Mutating a minibinder against a PemK/MazF family toxin

The target is a type II toxin-antitoxin system PemK/MazF family toxin from Candidatus Desantisbacteria.

Target sequence: MQYMITFRQGEVIFVPFPFSDQTTAKQRPAVIVSSNEYNSSRADVIIAAITSVVRVIWIGDYRLRDWKEAGLVKPSVAKATLATIDKDMIKRKLGILTQTDLDGLSKSLIKVIEFKRV

Starting binder: MSEDQKWLRRVLPYLERMAERHEGESRARIRAAIEKARAALASGEDPDEDLDDMIYGALVSIDYETYPRFLDEDEEAAARRAR

Folding the sequences together gives this model.
């Protein structure tokens, strides 16, 4: 029931990320990657996981340049670990990616999900 | 000392003050984060994802109004907003 609240692409949120059988103790930061058209027309959003424990950058990972401006408390990486969640699970907004980081994340995710003809 | 160890040292006093402002299950969850952070500092190991999640949970879910854009600068971050 968050009427008057819109969820926009690039917003950084704190959510229970749907891994295995984790409880509320596994709430994590994430970024909304679904388009604003998607977000305004559905009860759910598509998110990408954010982590600060990163030893190796893999394809689809994007190291946030402006993590502090996005509301994160330490240097962080957005991962191609995607999930669809109900908007009602989003109880906190931490911030929003700068345009630079949104563009970089877009380019990174395209490497993972872009369809190509042979 | 790693940047993550420096970060733990900065956040720990904030968690300790936060625990004083809460009680019951909320205080217990903050104290669990404190205990694990102290262990990581004592061992020299960087925080794992579980500790990071516990700290975010404390800051965002339990005491969000004092939430910490200002944590990384000077402990006076309550006057600050996102920039």
């Amino acid at each position: 029931m968050q009427y008057m609240i819109t969820f926009r692409q690039g917003e950084v949120i704190f959510v229970p990320f749907p891994f295995s059988d984790q409880t509320t103790a596994k709430q994590r930061p994430a970024v909304i990657v679904s388009s604003n058209e998607y977000n305004s027309s559905r009860a759910d959003v598509i998110i990408a996981a954010i982590t600060s424990v990163v030893r190796v950058i893999w394809i689809g990972d994007y190291r946030l340049r402006d993590w502090k401006e996005a509301g994160l408390v330490k240097p962080s990486v957005a991962k191609a670990t995607l999930a669809t969640i109900d908007k009602d699970m989003i109880k906190r907004k931490l911030g929003i990616l700068t345009q630079t980081d949104l563009d970089g994340l877009s380019k990174s995710l395209i490497k993972v999900i872009e369809f190509k003809r042979v | 000392m790693s940047e993550d160890q420096k970060w733990l040292r900065r956040v720990l006093p904030y968690l300790e003050r936060m625990a004083e402002r809460h009680e019951g299950e909320s205080r217990a969850r903050i104290r669990a984060a404190i205990e694990k952070a102290r262990a990581a500092l004592a061992s020299g190991e960087d925080p794992d994802e579980d500790l990071d999640d516990m700290i975010y949970g404390a800051l965002v879910s339990i005491d969000y109004e004092t939430y910490p854009r200002f944590l990384d600068e000077d402990e006076e971050a309550a006057a600050r907003r996102a920039r």

All structures and binding effects here are model predictions, not experimental findings.

The predicted affinity conferred by S61L exceeds that of the starting design. Ser61, on the binder's third helix, hydrogen-bonds to target Gln27, whereas leucine finds no lasting partner, and binder Tyr67 also loses its bond to the backbone of target Gly71. The contacts don't explain the gain, though leucine's greater liking for helices may help. This mutant becomes the parent.

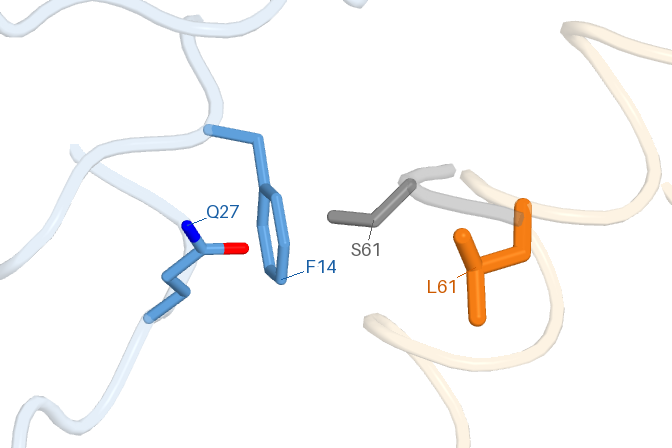
S61L near target Phe14 and Gln27, with the old side chain gray, the new one orange and target residues blue. The close-ups each come from a single predicted structure, whose polar contacts are dashed; the text follows the consensus of the predictions, so the two can differ.

E49R, Y56W and D72G yield a binder predicted to grip far less firmly than the parent, and no reliable pose emerges. In the parent's third helix, Glu49 forms a salt bridge with target Arg28, while Tyr56 lies against target Phe14, Pro29, Leu72, Val73 and Leu94 and hydrogen-bonds to the Val73 backbone. Arginine could repel Arg28, and tryptophan may not fit the tyrosine's niche. Binder Asp72 only grazes target Lys68.

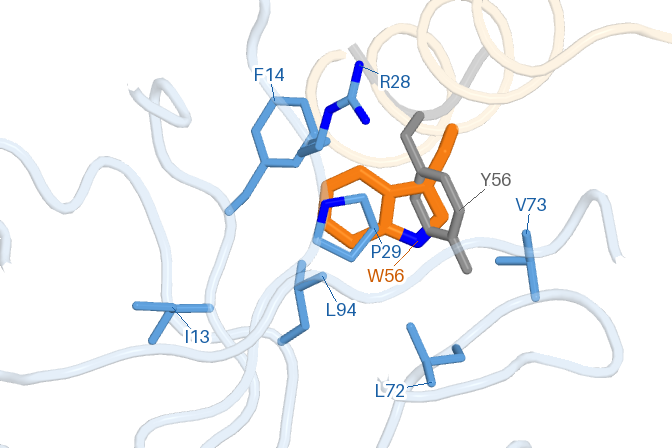
Y56W laid onto the parent's pose, with target Phe14, Pro29, Leu72, Val73 and Leu94.

The complex with the D50E, G57A, F70E mutant is computed to be less tight than the parent's. Binder Asp50 pairs with target Lys26, but the longer glutamate hardly reaches it. Ala57, like the glycine, just brushes target Phe14, and position 70 makes no stable contact either way. The lost salt bridge is the visible change, but need not be the cause.

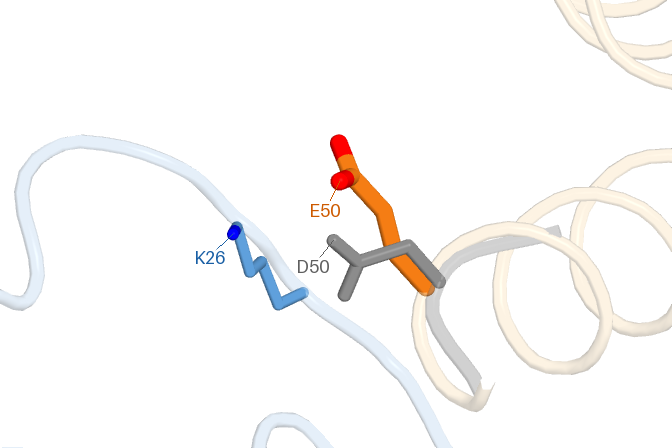
D50E beside target Lys26.

With E49Y, D53E and L59T, predicted affinity trails the parent's by a wide margin, and the binder cannot be placed with confidence. Both binder carboxylates that pair with target Arg28 are altered, one removed and one lengthened. Threonine also replaces the leucine resting on target Val73 with something smaller and more polar, so the blame could lie in several places.

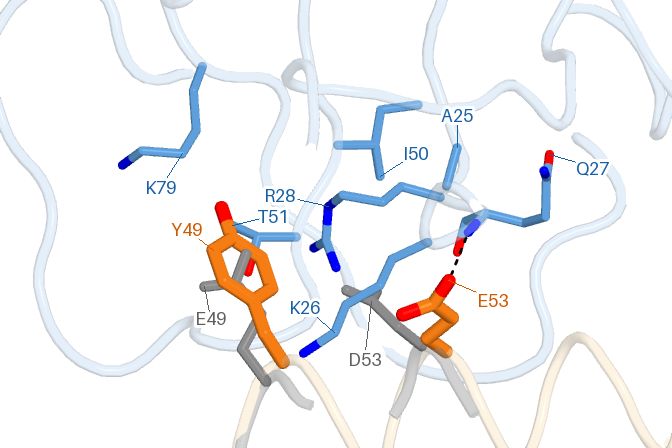
D53E and E49Y with target Lys26, Gln27, Arg28 and Thr51.

D4L, D48G and E49P give a binder expected to hold much less firmly, again without a dependable pose. The mutations remove the salt bridges from binder Asp4, in the first helix, to target Lys74 and from Glu49 to target Arg28. Glycine and proline side by side may also disturb the start of the third helix.

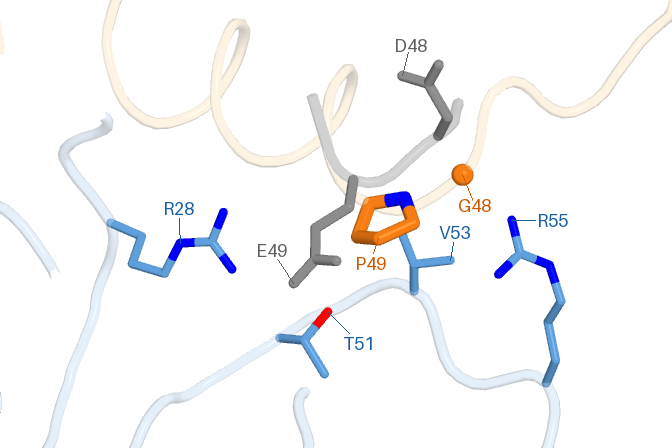
E49P and D48G laid onto the parent's pose, near target Arg28, Thr51 and Val53.

The D53Q, Y56H, Y64Q complex is modelled as far weaker than the parent's, and its geometry is uncertain. Gln53 has no charge to offer target Arg28, and His56 is smaller and more polar than the tyrosine that covers the target's hydrophobic patch. Gln64 replaces a fourth-helix ring that leans on target Arg92.

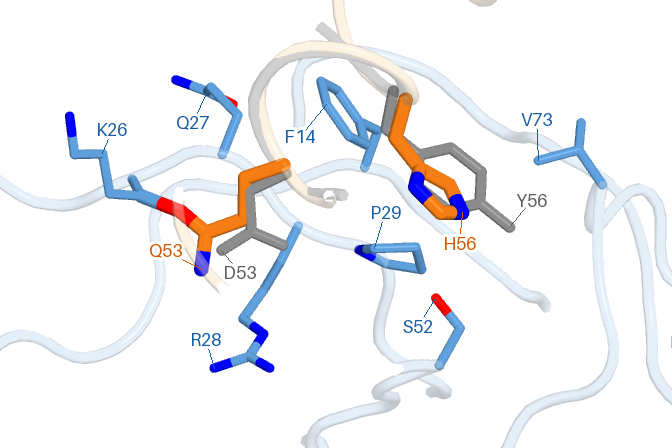
Y56H and D53Q with target Phe14, Arg28, Pro29 and Val73.

The computed affinity of the E49Y, G57L, Y64Q mutant falls far short of the parent's. Tyr49 lies against target Arg28 and Val53 but cannot form a salt bridge, while Leu57 and Gln64 only skim target Phe14 and Arg92, respectively. Packing elsewhere actually increases, and binder Tyr67 regains its backbone hydrogen bond. This suggests that added contact may not make up for the charge at 49, although no mutation is isolated.

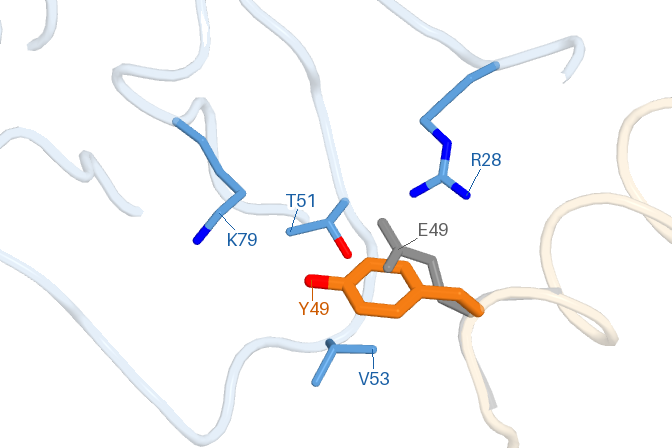
E49Y among target Arg28, Thr51, Val53 and Lys79.

D52K, V60R and F70A produce a binder with a much weaker predicted grip and no trustworthy pose. Binder Asp52 engages target Ser52 and Lys74, and Val60 sits on target Phe14 and Arg92. Both become positively charged next to a positive target side chain, so repulsion is plausible. Binder Phe70 has no regular contact to lose.

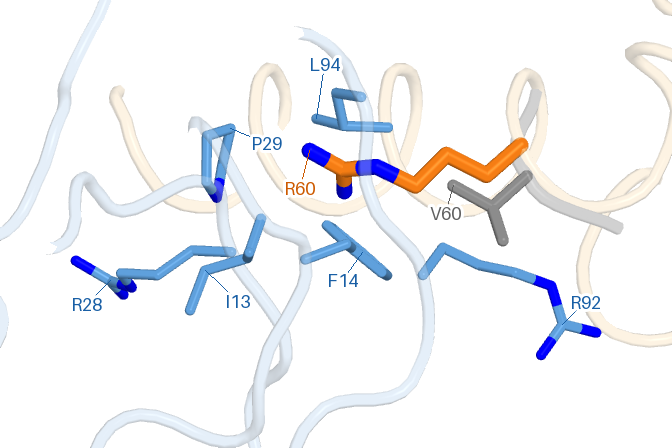
V60R laid onto the parent's pose, with target Phe14, Arg92 and Leu94.

The Y56A, Y64F, D72T complex is predicted to bind far less tightly, with no well-defined arrangement. Alanine strips binder position 56 of both its ring and its hydroxyl, which would leave the patch around target Phe14 and Val73 poorly covered. That seems more serious than losing the hydroxyl of binder Tyr64 or the marginal contact of Asp72.

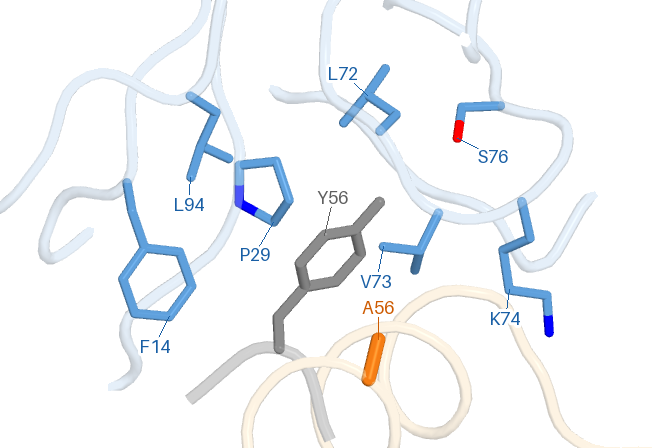
Y56A laid onto the parent's pose, with target Phe14, Pro29, Leu72, Val73 and Leu94.

Predicted affinity with Y56E, L59M and F70L lies well below the parent's. Binder Glu56 keeps the hydrogen bond to the target's Val73 backbone and much of the packing, but loses target Pro29, and the binder shifts. Met59 still meets Val73, and Leu70 picks up target Tyr3. A carboxylate among hydrophobic side chains is probably costly even when the contacts look similar.

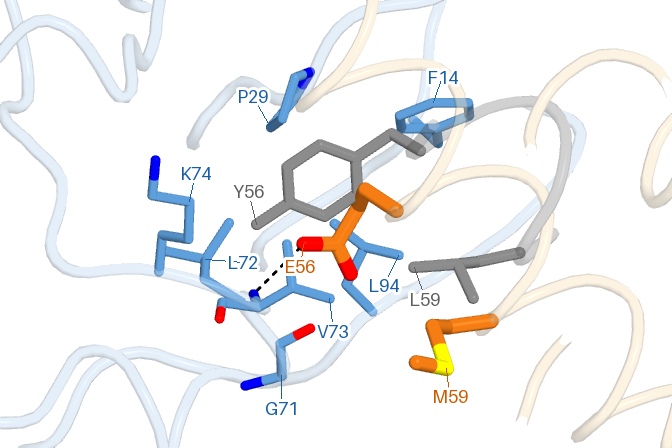
Y56E and L59M with target Phe14, Pro29, Leu72, Val73 and Leu94.

Y64F alone yields a binder predicted to grip about as firmly as the parent. The tyrosine's packing on target Arg92 gives way to a backbone hydrogen bond with the same residue. The hydroxyl appears dispensable, which points away from Y64F as the cause of the earlier loss alongside Y56A. The parent still carries only S61L.

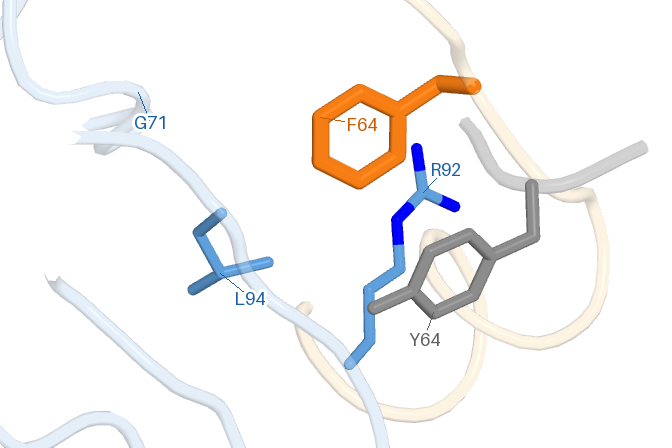
Y64F near target Gly71, Arg92 and Leu94, with the old binder laid onto the new pose.

The S2T, D52V, G57V complex is computed to bind more tightly than the parent's. Binder Val52 gives up the aspartate's bonds to target Ser52 and Lys74 and packs against that lysine instead. Val57 reaches target Phe14 and Gln27, where glycine offered almost nothing. Binder Leu61 now meets target Phe14 and Lys91, and Val60 adds Leu94, though Tyr56 loses Leu72. Thr2 has no steady contact. Broader hydrophobic packing is a likely reason, and all three mutations enter the parent.

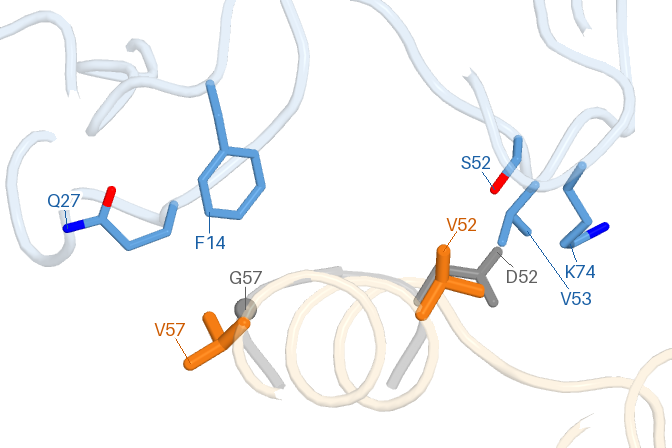
D52V and G57V with target Phe14, Gln27, Ser52 and Lys74.

The predicted affinity conferred by D74T roughly equals the parent's. Asp74, in the binder's fourth helix, forms a salt bridge with target Lys68, and threonine puts nothing in its place. This ion pair seems to contribute little, and the parent keeps its aspartate.

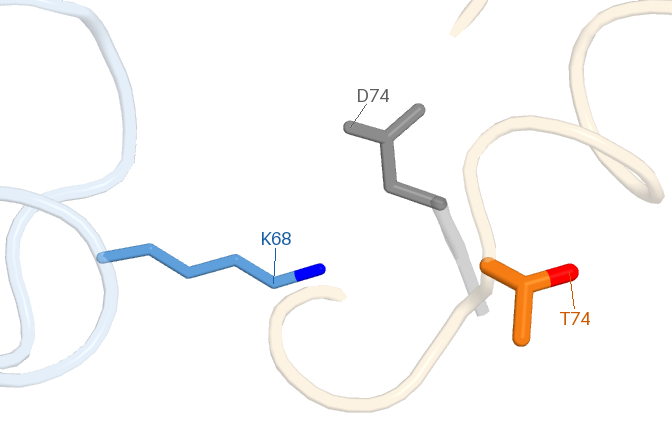
D74T beside target Lys68.

P47S, Y56F and D74W make a binder expected to grip far less firmly, and its pose is unresolved. Binder Pro47, in a loop, only brushes target Val53 and Lys74, and the Asp74 salt bridge has just looked expendable. Phe56 keeps the ring but lacks the hydroxyl that presumably bonds to the target's Val73 backbone. That is a natural suspect, though a looser loop or the bulky tryptophan could contribute.

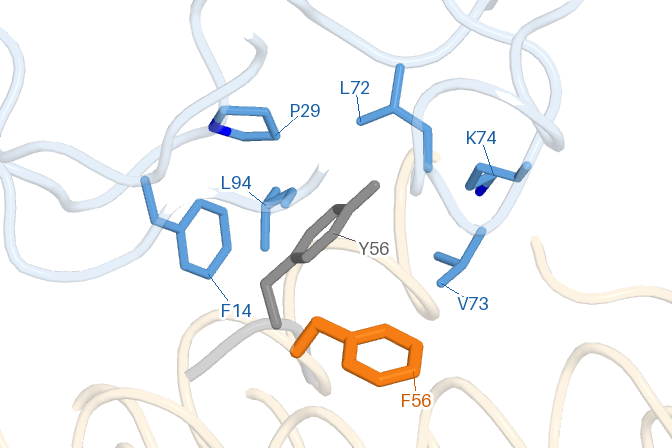
Y56F with target Phe14, Pro29, Val73 and Leu94.

The D50E, D53E, V57I complex is modelled to bind about as tightly as the parent's, so the parent stays. Binder Glu50 loses target Lys26. Glu53 leaves target Arg28, lies along Lys26 and Gln27, and hydrogen-bonds to the Gln27 backbone, while Ile57 keeps the valine's partners. The new contacts may offset the lost salt bridges. Binder Glu49 no longer packs on Arg28 but retains its ion pair.

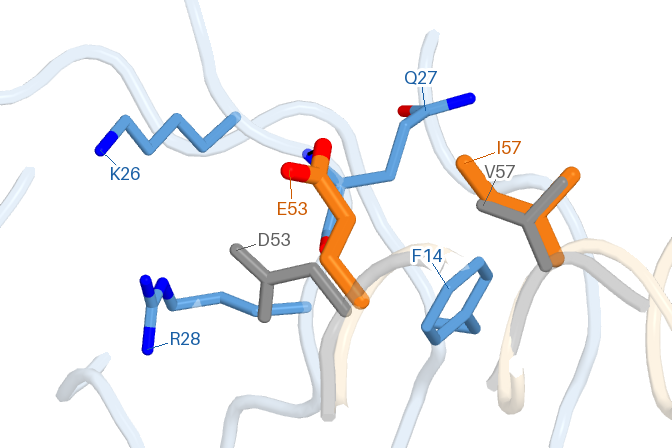
D53E and V57I with target Phe14, Lys26, Gln27 and Arg28.

Y64V leaves predicted affinity level with the parent's and is not adopted. In this background the binder's tyrosine only grazes target Arg92, and valine does the same. Position 64 apparently needs no aromatic ring.

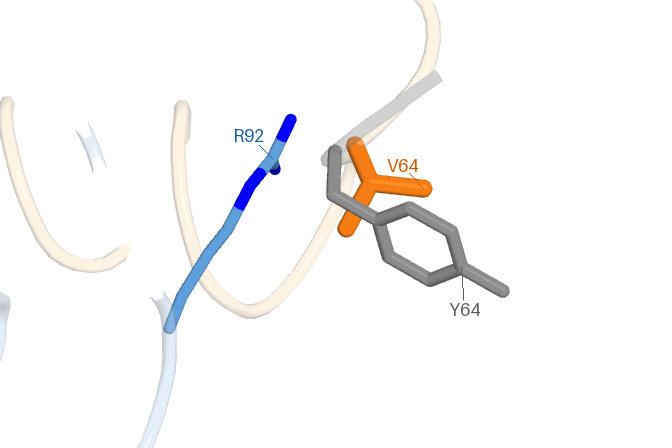
Y64V beside target Arg92.

W7F, E49L and D53T yield a much weaker predicted grip than the parent's. Phe7, in the binder's first helix, still packs on target Val73 and Lys74 but lacks the indole NH that bonds to the Val73 backbone. Leu49 keeps only target Val53, losing Arg28 and a hydrogen bond to Thr51, and Thr53 just brushes target Gln27. Arg28 is left without either acidic partner. The hydrophobic contacts that remain seem unable to compensate for these polar losses.

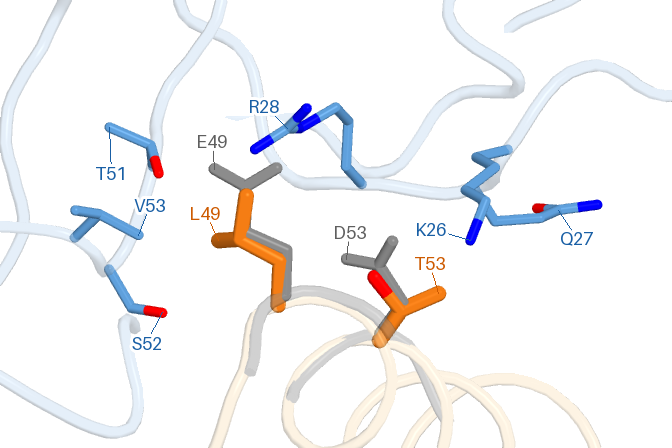
E49L and D53T with target Gln27, Arg28, Thr51 and Val53.

The D48P, A58V, P68Q complex is predicted to bind more tightly than the parent's. None of the new side chains holds a steady contact with the target, and the only gain is binder Asp74 packing on target Lys68, so the contacts explain little. Proline just before the third helix, and its removal from the fourth, may help shape the binder. All three mutations are kept.

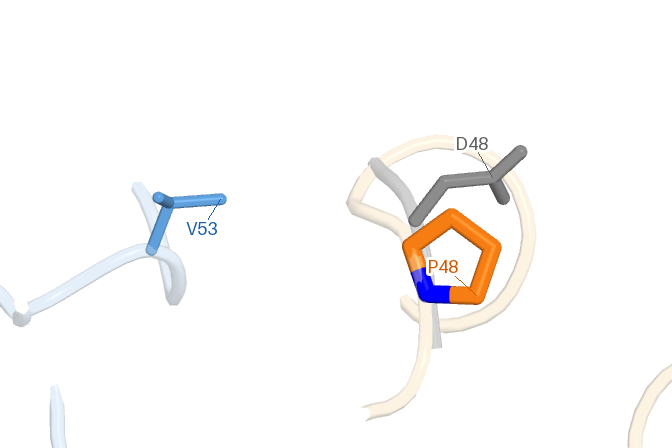
D48P near target Val53.

With Y56S, Y64L and Y67F, computed affinity trails the parent's by far, and no convincing pose is found. Serine is too short to stand in for binder Tyr56, and Phe67 lacks the hydroxyl that likely bonds to the target's Gly71 backbone. Given the tolerance seen at position 64, those two mutations are the likelier causes.

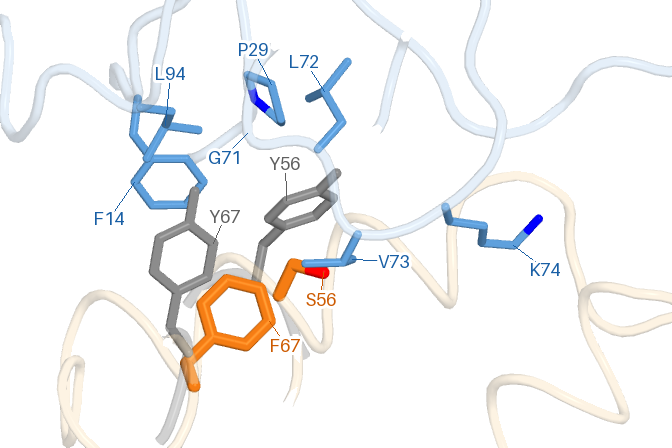
Y56S and Y67F laid onto the parent's pose, with target Phe14, Pro29, Gly71, Val73 and Leu94.

The best design therefore carries S2T, D48P, D52V, G57V, A58V, S61L and P68Q. It has a confidently modelled interface and is predicted to bind far better than the starting design.

Final binder: MTEDQKWLRRVLPYLERMAERHEGESRARIRAAIEKARAALASGEDPPEDLVDMIYVVLVLIDYETYQRFLDEDEEAAARRAR

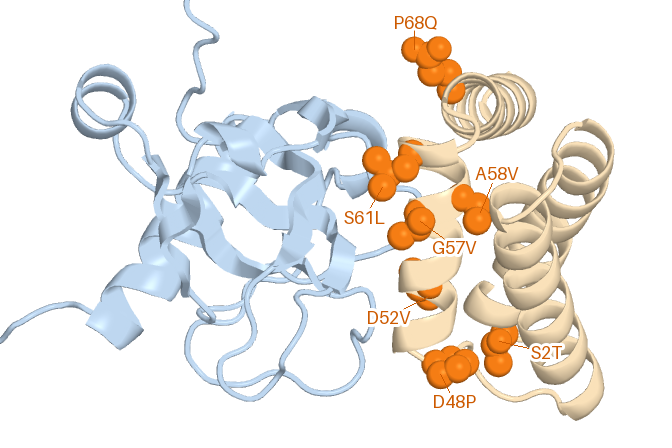
The final complex, with the target pale blue, the binder pale orange and side chains that differ from the start as orange spheres.

The predictions favor a binder that covers the target's hydrophobic patch at Phe14, Pro29, Val73 and Leu94 and offers acids to the basic residues around it. On the binder, that means tyrosine at 56, valine or isoleucine at 57, and aliphatic side chains at 52, 60 and 61. Trp7, Tyr56 and Tyr67 combine packing with hydrogen bonds to the target backbone at Val73 or Gly71. Binder Glu49 and Asp53 pair with target Arg28, and Asp4 with target Lys74. Every mutant that replaces Glu49 or Tyr56 fares far worse, although neither is ever changed alone.

There is more latitude at binder positions 64 and 74, and glutamate can serve at 53 in some combinations. The predictions argue against placing positive charges opposite target Arg28, Lys74 or Arg92, leaving Arg28 without an acidic partner, burying a charge in the hydrophobic patch, or exchanging the hydrogen-bonding aromatics for phenylalanine.